Side-chain swaps in an antibody Fv modelled against a gp53-like tail fiber domain

The target was a putative tail fiber protein from Enterobacteriaceae containing a gp53-like C-terminal domain. The site was a patch of strands and loops, contacted by the heavy and light chains of an antibody Fv.

Target sequence, possibly one domain of the protein: MTGVFDSNGYLKIPAIIGGVKKTLIIQWGQGNNTPSATSQTSYPIPFPEKVFQVIPIGFQVAGNQQSFVTLNSTTPLDKFTWNGFFVPGGTAPSLSSQAGQVSCRYIVIGW

Starting Fv: VH: QVQLVQSGAEVKKPGASVKVSCKAFGYTSENDDVHWVRQAPGQGLEWVGWIKPSNGVTNYAQKFQGRVTMTRDTSISTAYMELSRLRSDDTAVYYCARPKYTGDLLYIWGQGTMVTVSS VL: DIQMTQSPSSVSASVGDRVTIACRASESIENPLNWYQQRPGKAPQLLIYAASKLQSGVPSRFSGSGSGTDFTLTINSLQPEDFATYYCQQDYGFRRTFGGGTKLEIK

The two are predicted to dock like this:
Amino acid sequence: MTGVFDSNGYLKIPAIIGGVKKTLIIQWGQGNNTPSATSQTSYPIPFPEKVFQVIPIGFQVAGNQQSFVTLNSTTPLDKFTWNGFFVPGGTAPSLSSQAGQVSCRYIVIGW
Amino acid sequence: QVQLVQSGAEVKKPGASVKVSCKAFGYTSENDDVHWVRQAPGQGLEWVGWIKPSNGVTNYAQKFQGRVTMTRDTSISTAYMELSRLRSDDTAVYYCARPKYTGDLLYIWGQGTMVTVSS
Amino acid sequence: DIQMTQSPSSVSASVGDRVTIACRASESIENPLNWYQQRPGKAPQLLIYAASKLQSGVPSRFSGSGSGTDFTLTINSLQPEDFATYYCQQDYGFRRTFGGGTKLEIK
């Protein structure tokens, strides 16, 4: 098995599926939102064949507000796109257009 | 806001190599990919590949596999594209491109570098 | 690699006209398809990503549609600044590819 164990990292897991050698890849990392409504976050390495799932979580950057994210596009082999929302204490969620206000942490699985 | 400045125009003979540089000013995100795209005179855009500066991972168009090498020097915020065994049909303007802000879908392009391959 | 075929290669139109540009992929790519505008002597600019999503700051007269193999860019009520060359580009495969381009000229 090969990989990079860091805050933006990955692990390659070899397997035999239907008699064929295949490599499952798990990657993780973080991205920040941009002044644009939609942000992209690139994976540490590209997937050779397919992305199965992107599992994102919004990370609170400021201590008195909540945040969450929604996915836009997850089919590209080297990145995904997402929108960040912040929830200032007890109010309705707002789409963030302030860079770095919302962080997206993720796990992605594919081959 | 990032600005990209590429190296100057080059004239090369067939069989030679060329190395084009792309220096970023304003900010650098080492996790954002730097793309290279070329355009022959009067022709369309052709993707050459990308490099991720943080780890040096590259992805090249199949047409250029074995002839292109992309590298970077993060200490000076510069990406490089080297194309070897040049042919006359490699004559083109070569552009680098990267996100305007970290993670932005809006890309900023360099001014382009004309590479002319002639005998 | 996935080939992208654009049609037409050029089109003449007047200010105020509606123009539709087609892009066909050699195999199904679902929706990771971008559209770029390139004005003469300038670098390309992103207009549309994910087949139909408008990049921030792009006028609403631009729209994109399609999935799988067939995609379109539509420009409603052409403005003088829209006379440029347009490229589709796929983001689905292991490697990216551009279409051949469509030059939009003033009639």
């Amino acid at each position: 098995m090969t990989g990079v164990f860091d805050s933006n990292g990955y692990l390659k897991i070899p397997a035999i599926i239907g008699g064929v050698k295949k490599t499952l890849i798990i990657q993780w990392g973080q991205g920040n939102n941009t002044p644009s409504a939609t942000s992209q976050t690139s994976y540490p390495i590209p997937f050779p064949e397919k992305v199965f799932q992107v599992i994102p979580i919004g990370f609170q950057v400021a201590g008195n507000q909540q945040s969450f994210v929604t996915l836009n596009s997850t089919t590209p082999l080297d990145k995904f796109t997402w929108n960040g929302f912040f929830v200032p204490g007890g109010t309705a969620p707002s789409l963030s257009s302030q860079a770095g206000q919302v962080s997206c942490r993720y796990i992605v699985i594919g081959w | 806001q990032v600005q990209l400045v590429q190296s100057g125009a080059e004239v090369k003979k067939p069989g030679a190599s060329v190395k084009v540089s792309c220096k970023a000013f304003g900010y650098t995100s080492e996790n954002d990919d730097v793309h290279w795209v070329r355009q022959a005179p009067g022709q369309g855009l052709e993707w050459v590949g990308w490099i991720k500066p943080s780890n040096g991972v590259t992805n090249y168009a199949q047409k250029f596999q074995g002839r292109v090498t992309m590298t970077r020097d993060t200490s000076i915020s510069t990406a490089y594209m080297e194309l070897s065994r040049l042919r006359s049909d490699d004559t083109a303007v070569y552009y680098c491109a990267r996100p305007k802000y970290t993670g932005d879908l809006l890309y900023i392009w360099g001014q382009g570098t004309m590479v002319t391959v002639s005998s | 690699d996935i080939q992208m075929t654009q049609s037409p290669s050029s089109v003449s139109a007047s200010v105020g006209d509606r123009v539709t540009i087609a892009c066909r992929a050699s195999e199904s790519i679902e929706n990771p398809l971008n559209w770029y505008q390139q004005r003469p002597g300038k670098a390309p600019q992103l207009l549309i990503y994910a087949a139909s999503k408008l990049q921030s700051g792009v006028p609403s007269r631009f729209s994109g549609s399609g999935s799988g193999t067939d995609f379109t860019l539509t420009i409603n009520s052409l403005q003088p600044e829209d006379f440029a060359t347009y490229y589709c580009q796929q983001d689905y495969g292991f490697r990216r590819t551009f279409g051949g381009g469509t030059k939009l000229e003033i009639k």

Residues are numbered sequentially along each chain, and Fv residues are marked heavy or light. Initially, the heavy chain lay against target P35, Q40, S42 and P44, while the light chain covered target T75 to K79, including the adjacent, oppositely charged D78 and K79. All structures and outcomes came from prediction, with nothing measured in a laboratory. Each trial was compared with the baseline, the best design up to that point.

In trial 1, heavy D33K in CDR-H1 gave a far lower predicted affinity. The aspartate had sat near the like charge of target D78, so a lysine might have seemed complementary, but the variant could not be placed reliably on the target. The contacts did not explain the loss.

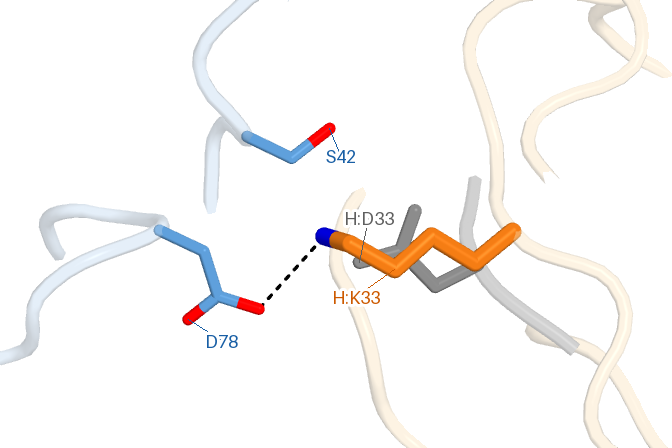
Heavy D33K near target S42 and D78, with the old side chain gray, the new one orange and target residues blue. Only one of the repeated predictions is pictured each time, with dashes for its possible hydrogen bonds; the description keeps to bonds found in a majority of the models.

Trial 2, heavy G103H in CDR-H3, was computed to be strongly unfavorable. The glycine had hydrogen-bonded to target Q40, backbone to backbone, and no dependable pose emerged with histidine. Such a close approach probably left little room for a ring.

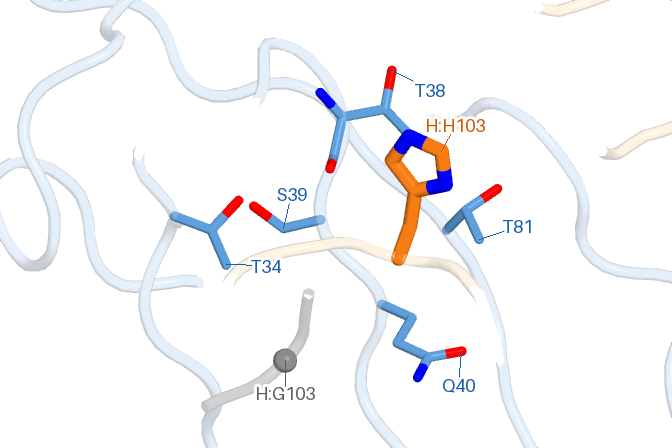
Heavy G103H laid onto the baseline pose, near target T38, S39 and Q40.

Predicted affinity was also far lower with heavy K52I in trial 3. This CDR-H2 lysine had hydrogen-bonded to target S42 and the backbone of target Y43 while resting against target P44. The variant's placement was uncertain, plausibly because isoleucine has neither the reach of lysine nor a side-chain donor.

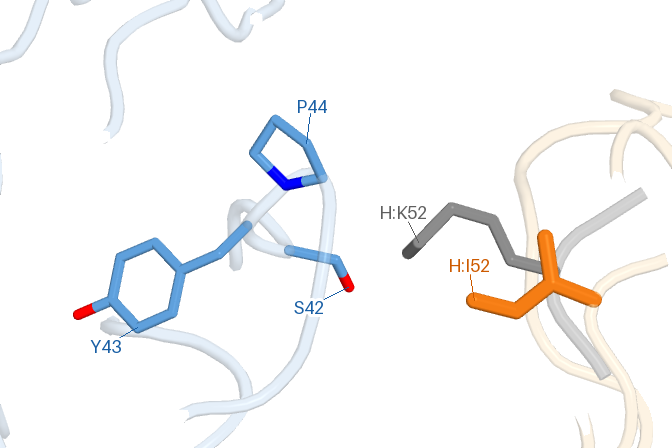
Heavy K52I beside target S42, Y43 and P44.

Trial 4 tested heavy G103D, which was computed to be highly unfavorable. Where glycine had met the backbone of target Q40, aspartate left no trustworthy arrangement. Similar losses with such different side chains suggested that the loop needed glycine's small size or backbone freedom.

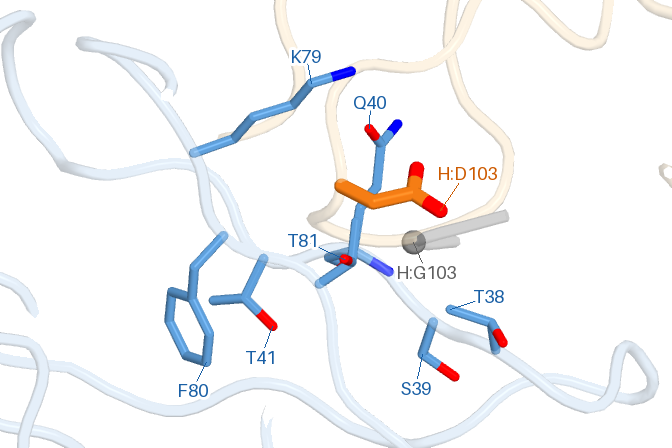
Heavy G103D laid onto the baseline pose, near target Q40, K79 and T81.

With heavy D33T in trial 5, predicted affinity was much lower. Threonine removed the negative charge near target D78, yet the complex was poorly defined. Relieving that apparent repulsion was evidently not enough in this design, and the starting Fv remained the baseline.

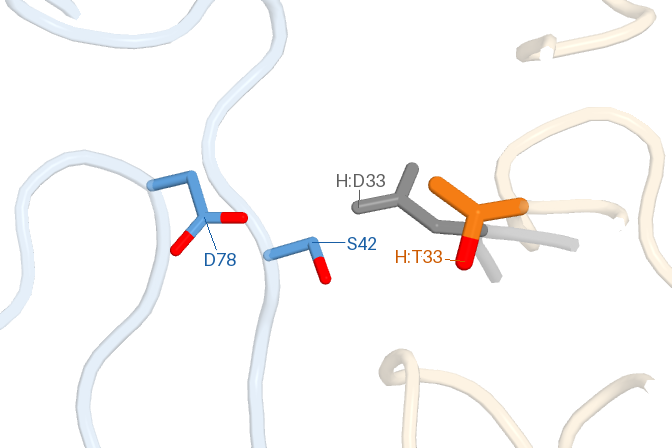
Heavy D33T near target S42 and D78.

Trial 6 combined heavy T102E, light P32F and light K53N, and predicted affinity was higher. In CDR-H3, the threonine had only grazed target N32 and T34, whereas glutamate lay against target G31 and N32 and hydrogen-bonded to the latter's side chain and backbone. In CDR-L1, the proline had rested on target P76, and the broader phenylalanine also covered target S73, K79 and T81. The CDR-L2 swap gave up a marginal contact with target N72.

The pose shifted as well. Heavy Y101 gained contact with target T34 and A99, and heavy D104 approached the like charge of target D78. Hydrogen bonds from heavy N31, K52 and G103 to target S42, Y43 and Q40, respectively, were lost. The added packing and bonding may have outweighed these costs, but no single swap could be credited. All three entered the baseline.

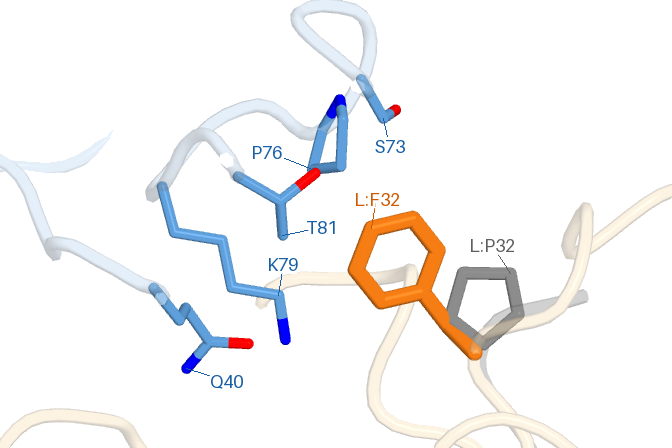
Light P32F near target S73, P76, K79 and T81, with the old Fv laid onto the new pose.

Light F32E, in trial 7, was computed to be severely unfavorable. The ring had spanned target S73, P76, K79 and T81, and the glutamate variant had no reliable placement. A charged carboxylate was probably a poor substitute for a flat nonpolar face on this surface.

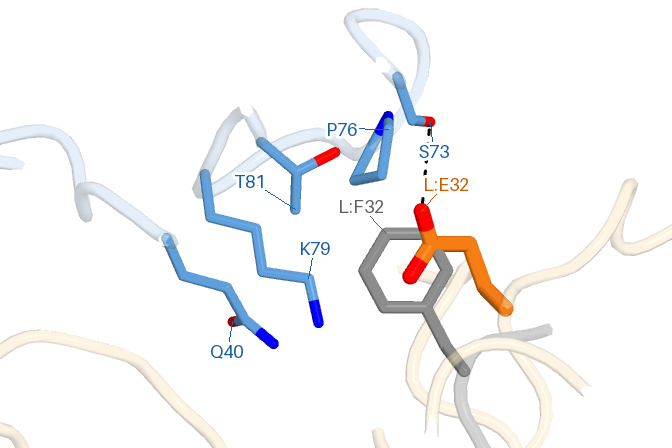
Light F32E beside target S73, P76, K79 and T81.

In trial 8, heavy K100V, heavy E102D and light F32Y together lowered predicted affinity. Heavy position 100 made no lasting target contact in either form. The shorter aspartate at heavy 102 lost the hydrogen bonds to target N32 and only skimmed that region. Light Y32 kept the ring's packing and added a hydrogen bond to target S73, while heavy K52 regained its bond to target Y43. Lost reach at heavy 102 was a plausible cause, although it was not isolated.

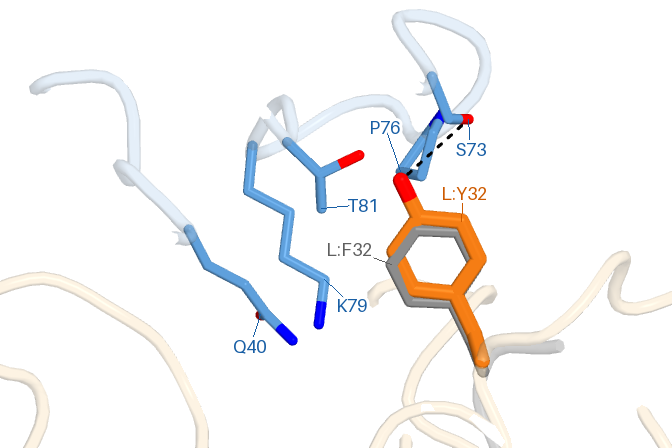
Light F32Y beside target S73, P76, K79 and T81.

Trial 9 applied heavy D33K to the current baseline, where it was computed to be favorable and was kept. The aspartate had no persistent target contact in this pose, whereas lysine formed a salt bridge with target D78 and a hydrogen bond to target S42. Heavy K52 meanwhile traded packing on target P44 for a bond to the backbone of target Y43. The contrast with trial 1 showed that the effect depended on the rest of the Fv, perhaps because the shifted pose gave lysine a suitable approach to its partners.

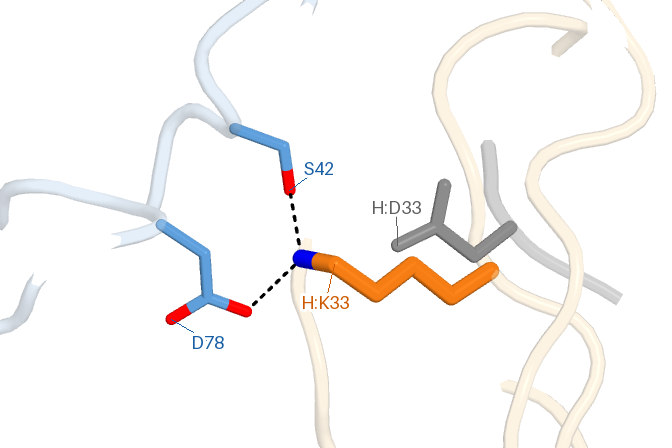
Heavy D33K with target S42 and D78.

Light N53S left predicted affinity about the same in trial 10 and was not adopted. Asparagine had brushed target A37, and serine made no consistent contact, though light Y49 gained a hydrogen bond to target S36. The swapped position appeared peripheral.

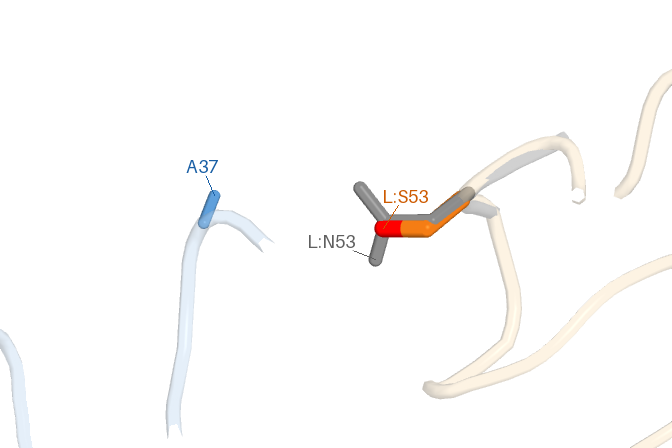
Light N53S near target A37.

Trial 11, heavy K33Y, was computed to be roughly neutral. Tyrosine lay against target S42 and replaced the salt bridge with hydrogen bonds to the side chain and backbone of target D78. Heavy N31 and K52 gained bonds to target S42, while light F94 lost contact with target L77. Uncharged hydrogen bonding apparently could stand in for the ion pair, and the baseline retained lysine.

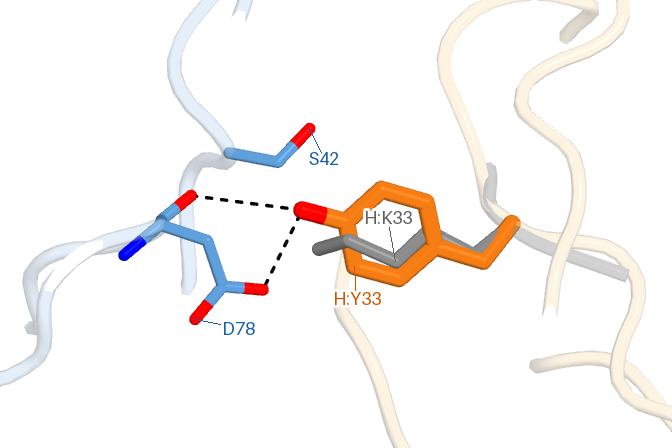
Heavy K33Y with target S42 and D78.

In trial 12, predicted affinity was far lower with heavy D104W. The aspartate had packed and formed a salt bridge with target K79, despite lying near target D78. Tryptophan instead lay across target Q40, K79 and T81. Light Y92 and F94 gained contacts, but heavy K33 lost its bond to target S42 and light D91 its salt bridge to target K79. The bulky ring may have disturbed the surrounding polar network.

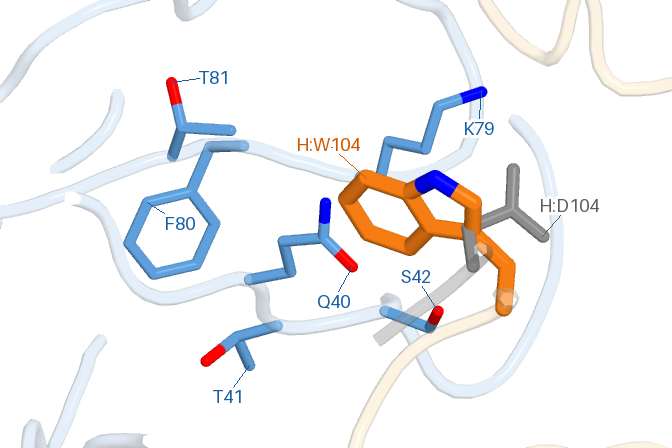
Heavy D104W among target Q40, S42, K79 and T81.

Light E30Y was computed to be unfavorable in trial 13. This CDR-L1 glutamate had hydrogen-bonded to target S73 and T75, whereas tyrosine made only glancing contact with the latter. Those hydroxyl groups were probably better served by a flexible carboxylate.

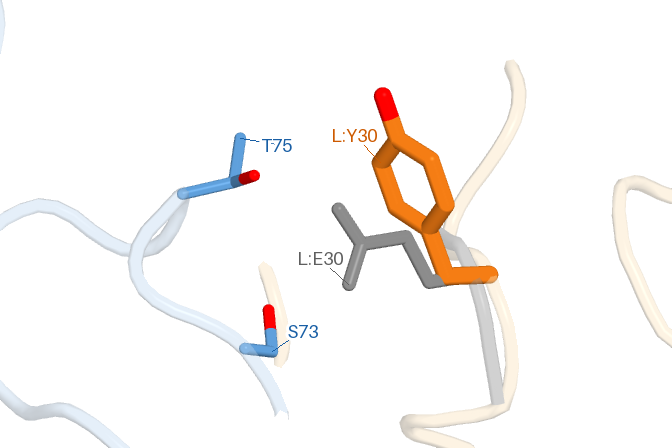
Light E30Y near target S73 and T75.

Trial 14 introduced light F94V in CDR-L3, giving a higher predicted affinity and a new baseline. Phenylalanine had rested on target L77 alone, while valine fitted against target P46, L77 and D78. The compact, branched side chain seemingly settled between these loops better than the larger ring.

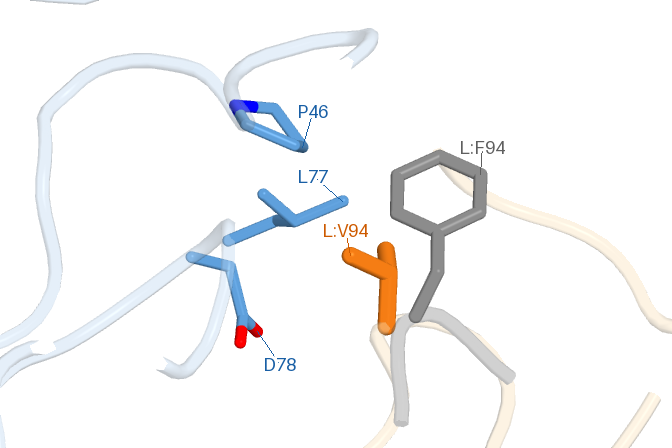
Light F94V beside target P46, L77 and D78.

Predicted affinity was essentially unchanged by light D91Q in trial 15. Glutamine kept the backbone hydrogen bond to target K79, lost the salt bridge and bonded to target Q40. Heavy D104 also lost its contacts with both residues, while light Y92 gained a backbone bond to target K79. Either the new bonds compensated or the salt bridges contributed little, and the baseline stood.

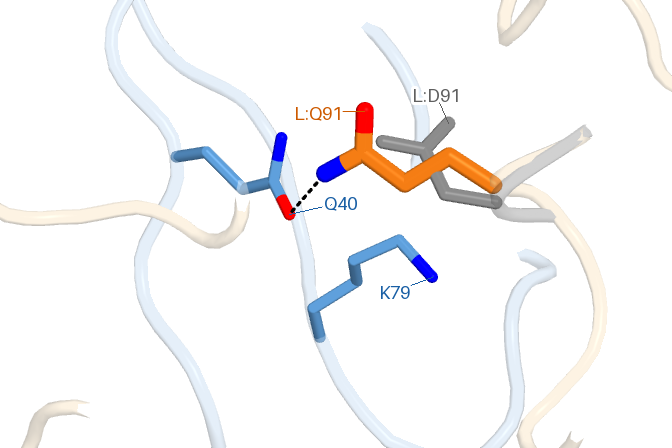
Light D91Q with target Q40 and K79.

Trial 16, light D91N, was likewise computed to be neutral and was not kept. The backbone bond to target K79 survived, but this position's salt bridge disappeared, as did the backbone bond from heavy D104 to target Q40. With no new contact to compensate, the charge at light 91 appeared dispensable.

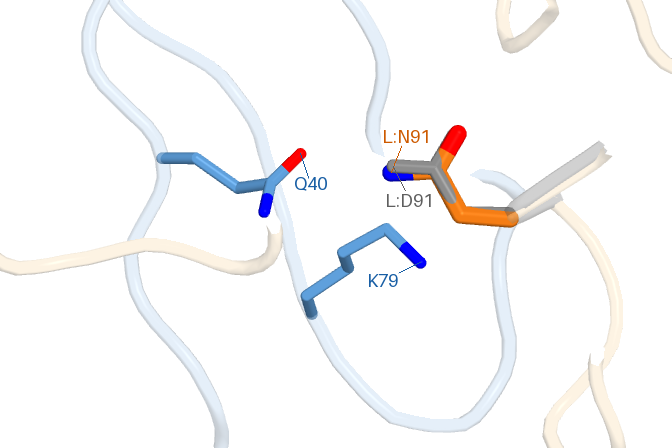
Light D91N with target Q40 and K79.

Heavy Y101W, in trial 17, made no clear difference to predicted affinity, so tyrosine stayed. It had covered target T34, P35 and A99, and tryptophan retained all but the last. Either aromatic ring seemed adequate against this loop.

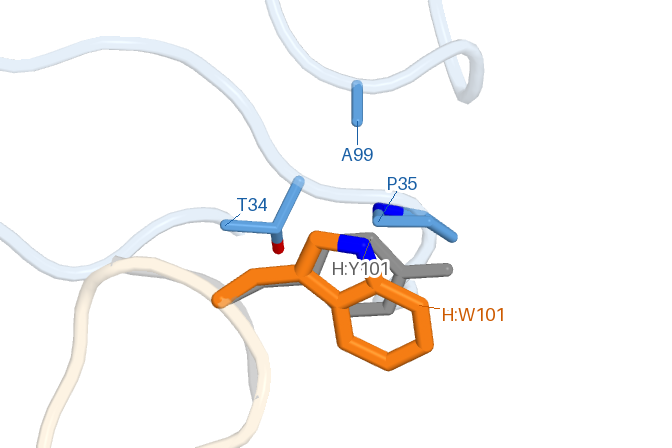
Heavy Y101W near target T34, P35 and A99.

The best design was that of trial 14, carrying heavy D33K and T102E with light P32F, K53N and F94V. Its predicted affinity was far higher than that of the starting Fv, and its interface was modelled with confidence.

Best Fv: VH: QVQLVQSGAEVKKPGASVKVSCKAFGYTSENDKVHWVRQAPGQGLEWVGWIKPSNGVTNYAQKFQGRVTMTRDTSISTAYMELSRLRSDDTAVYYCARPKYEGDLLYIWGQGTMVTVSS VL: DIQMTQSPSSVSASVGDRVTIACRASESIENFLNWYQQRPGKAPQLLIYAASNLQSGVPSRFSGSGSGTDFTLTINSLQPEDFATYYCQQDYGVRRTFGGGTKLEIK

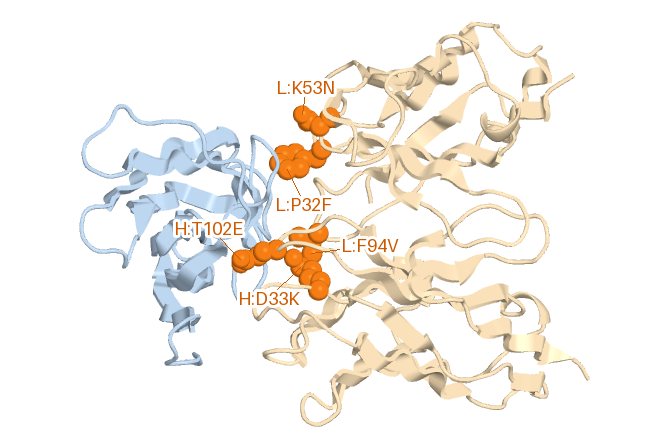
The whole final complex, with the target pale blue, the Fv pale orange and side chains that differ from the start as orange spheres.

Overall, the predictions favored an aromatic face at light 32 over target P76 and K79, a compact hydrophobic residue at light 94 against target P46 and L77, and glutamate at light 30 for target S73 and T75. At heavy 33 they favored lysine or tyrosine engaging target S42 and D78, although lysine helped only after the pose had shifted, the sole setting in which tyrosine was tried. Glutamate at heavy 102, reaching target N32, was supported only by combined swaps. Heavy 101 accepted tyrosine or tryptophan, light 91 accepted aspartate or an amide, and light 53 appeared to matter little.

The predictions also favored keeping lysine at heavy 52, glycine at heavy 103 and aspartate at heavy 104. They argued against isoleucine at heavy 52, added side chains at heavy 103, a bulky ring at heavy 104 or light 30, and negative charge at light 32.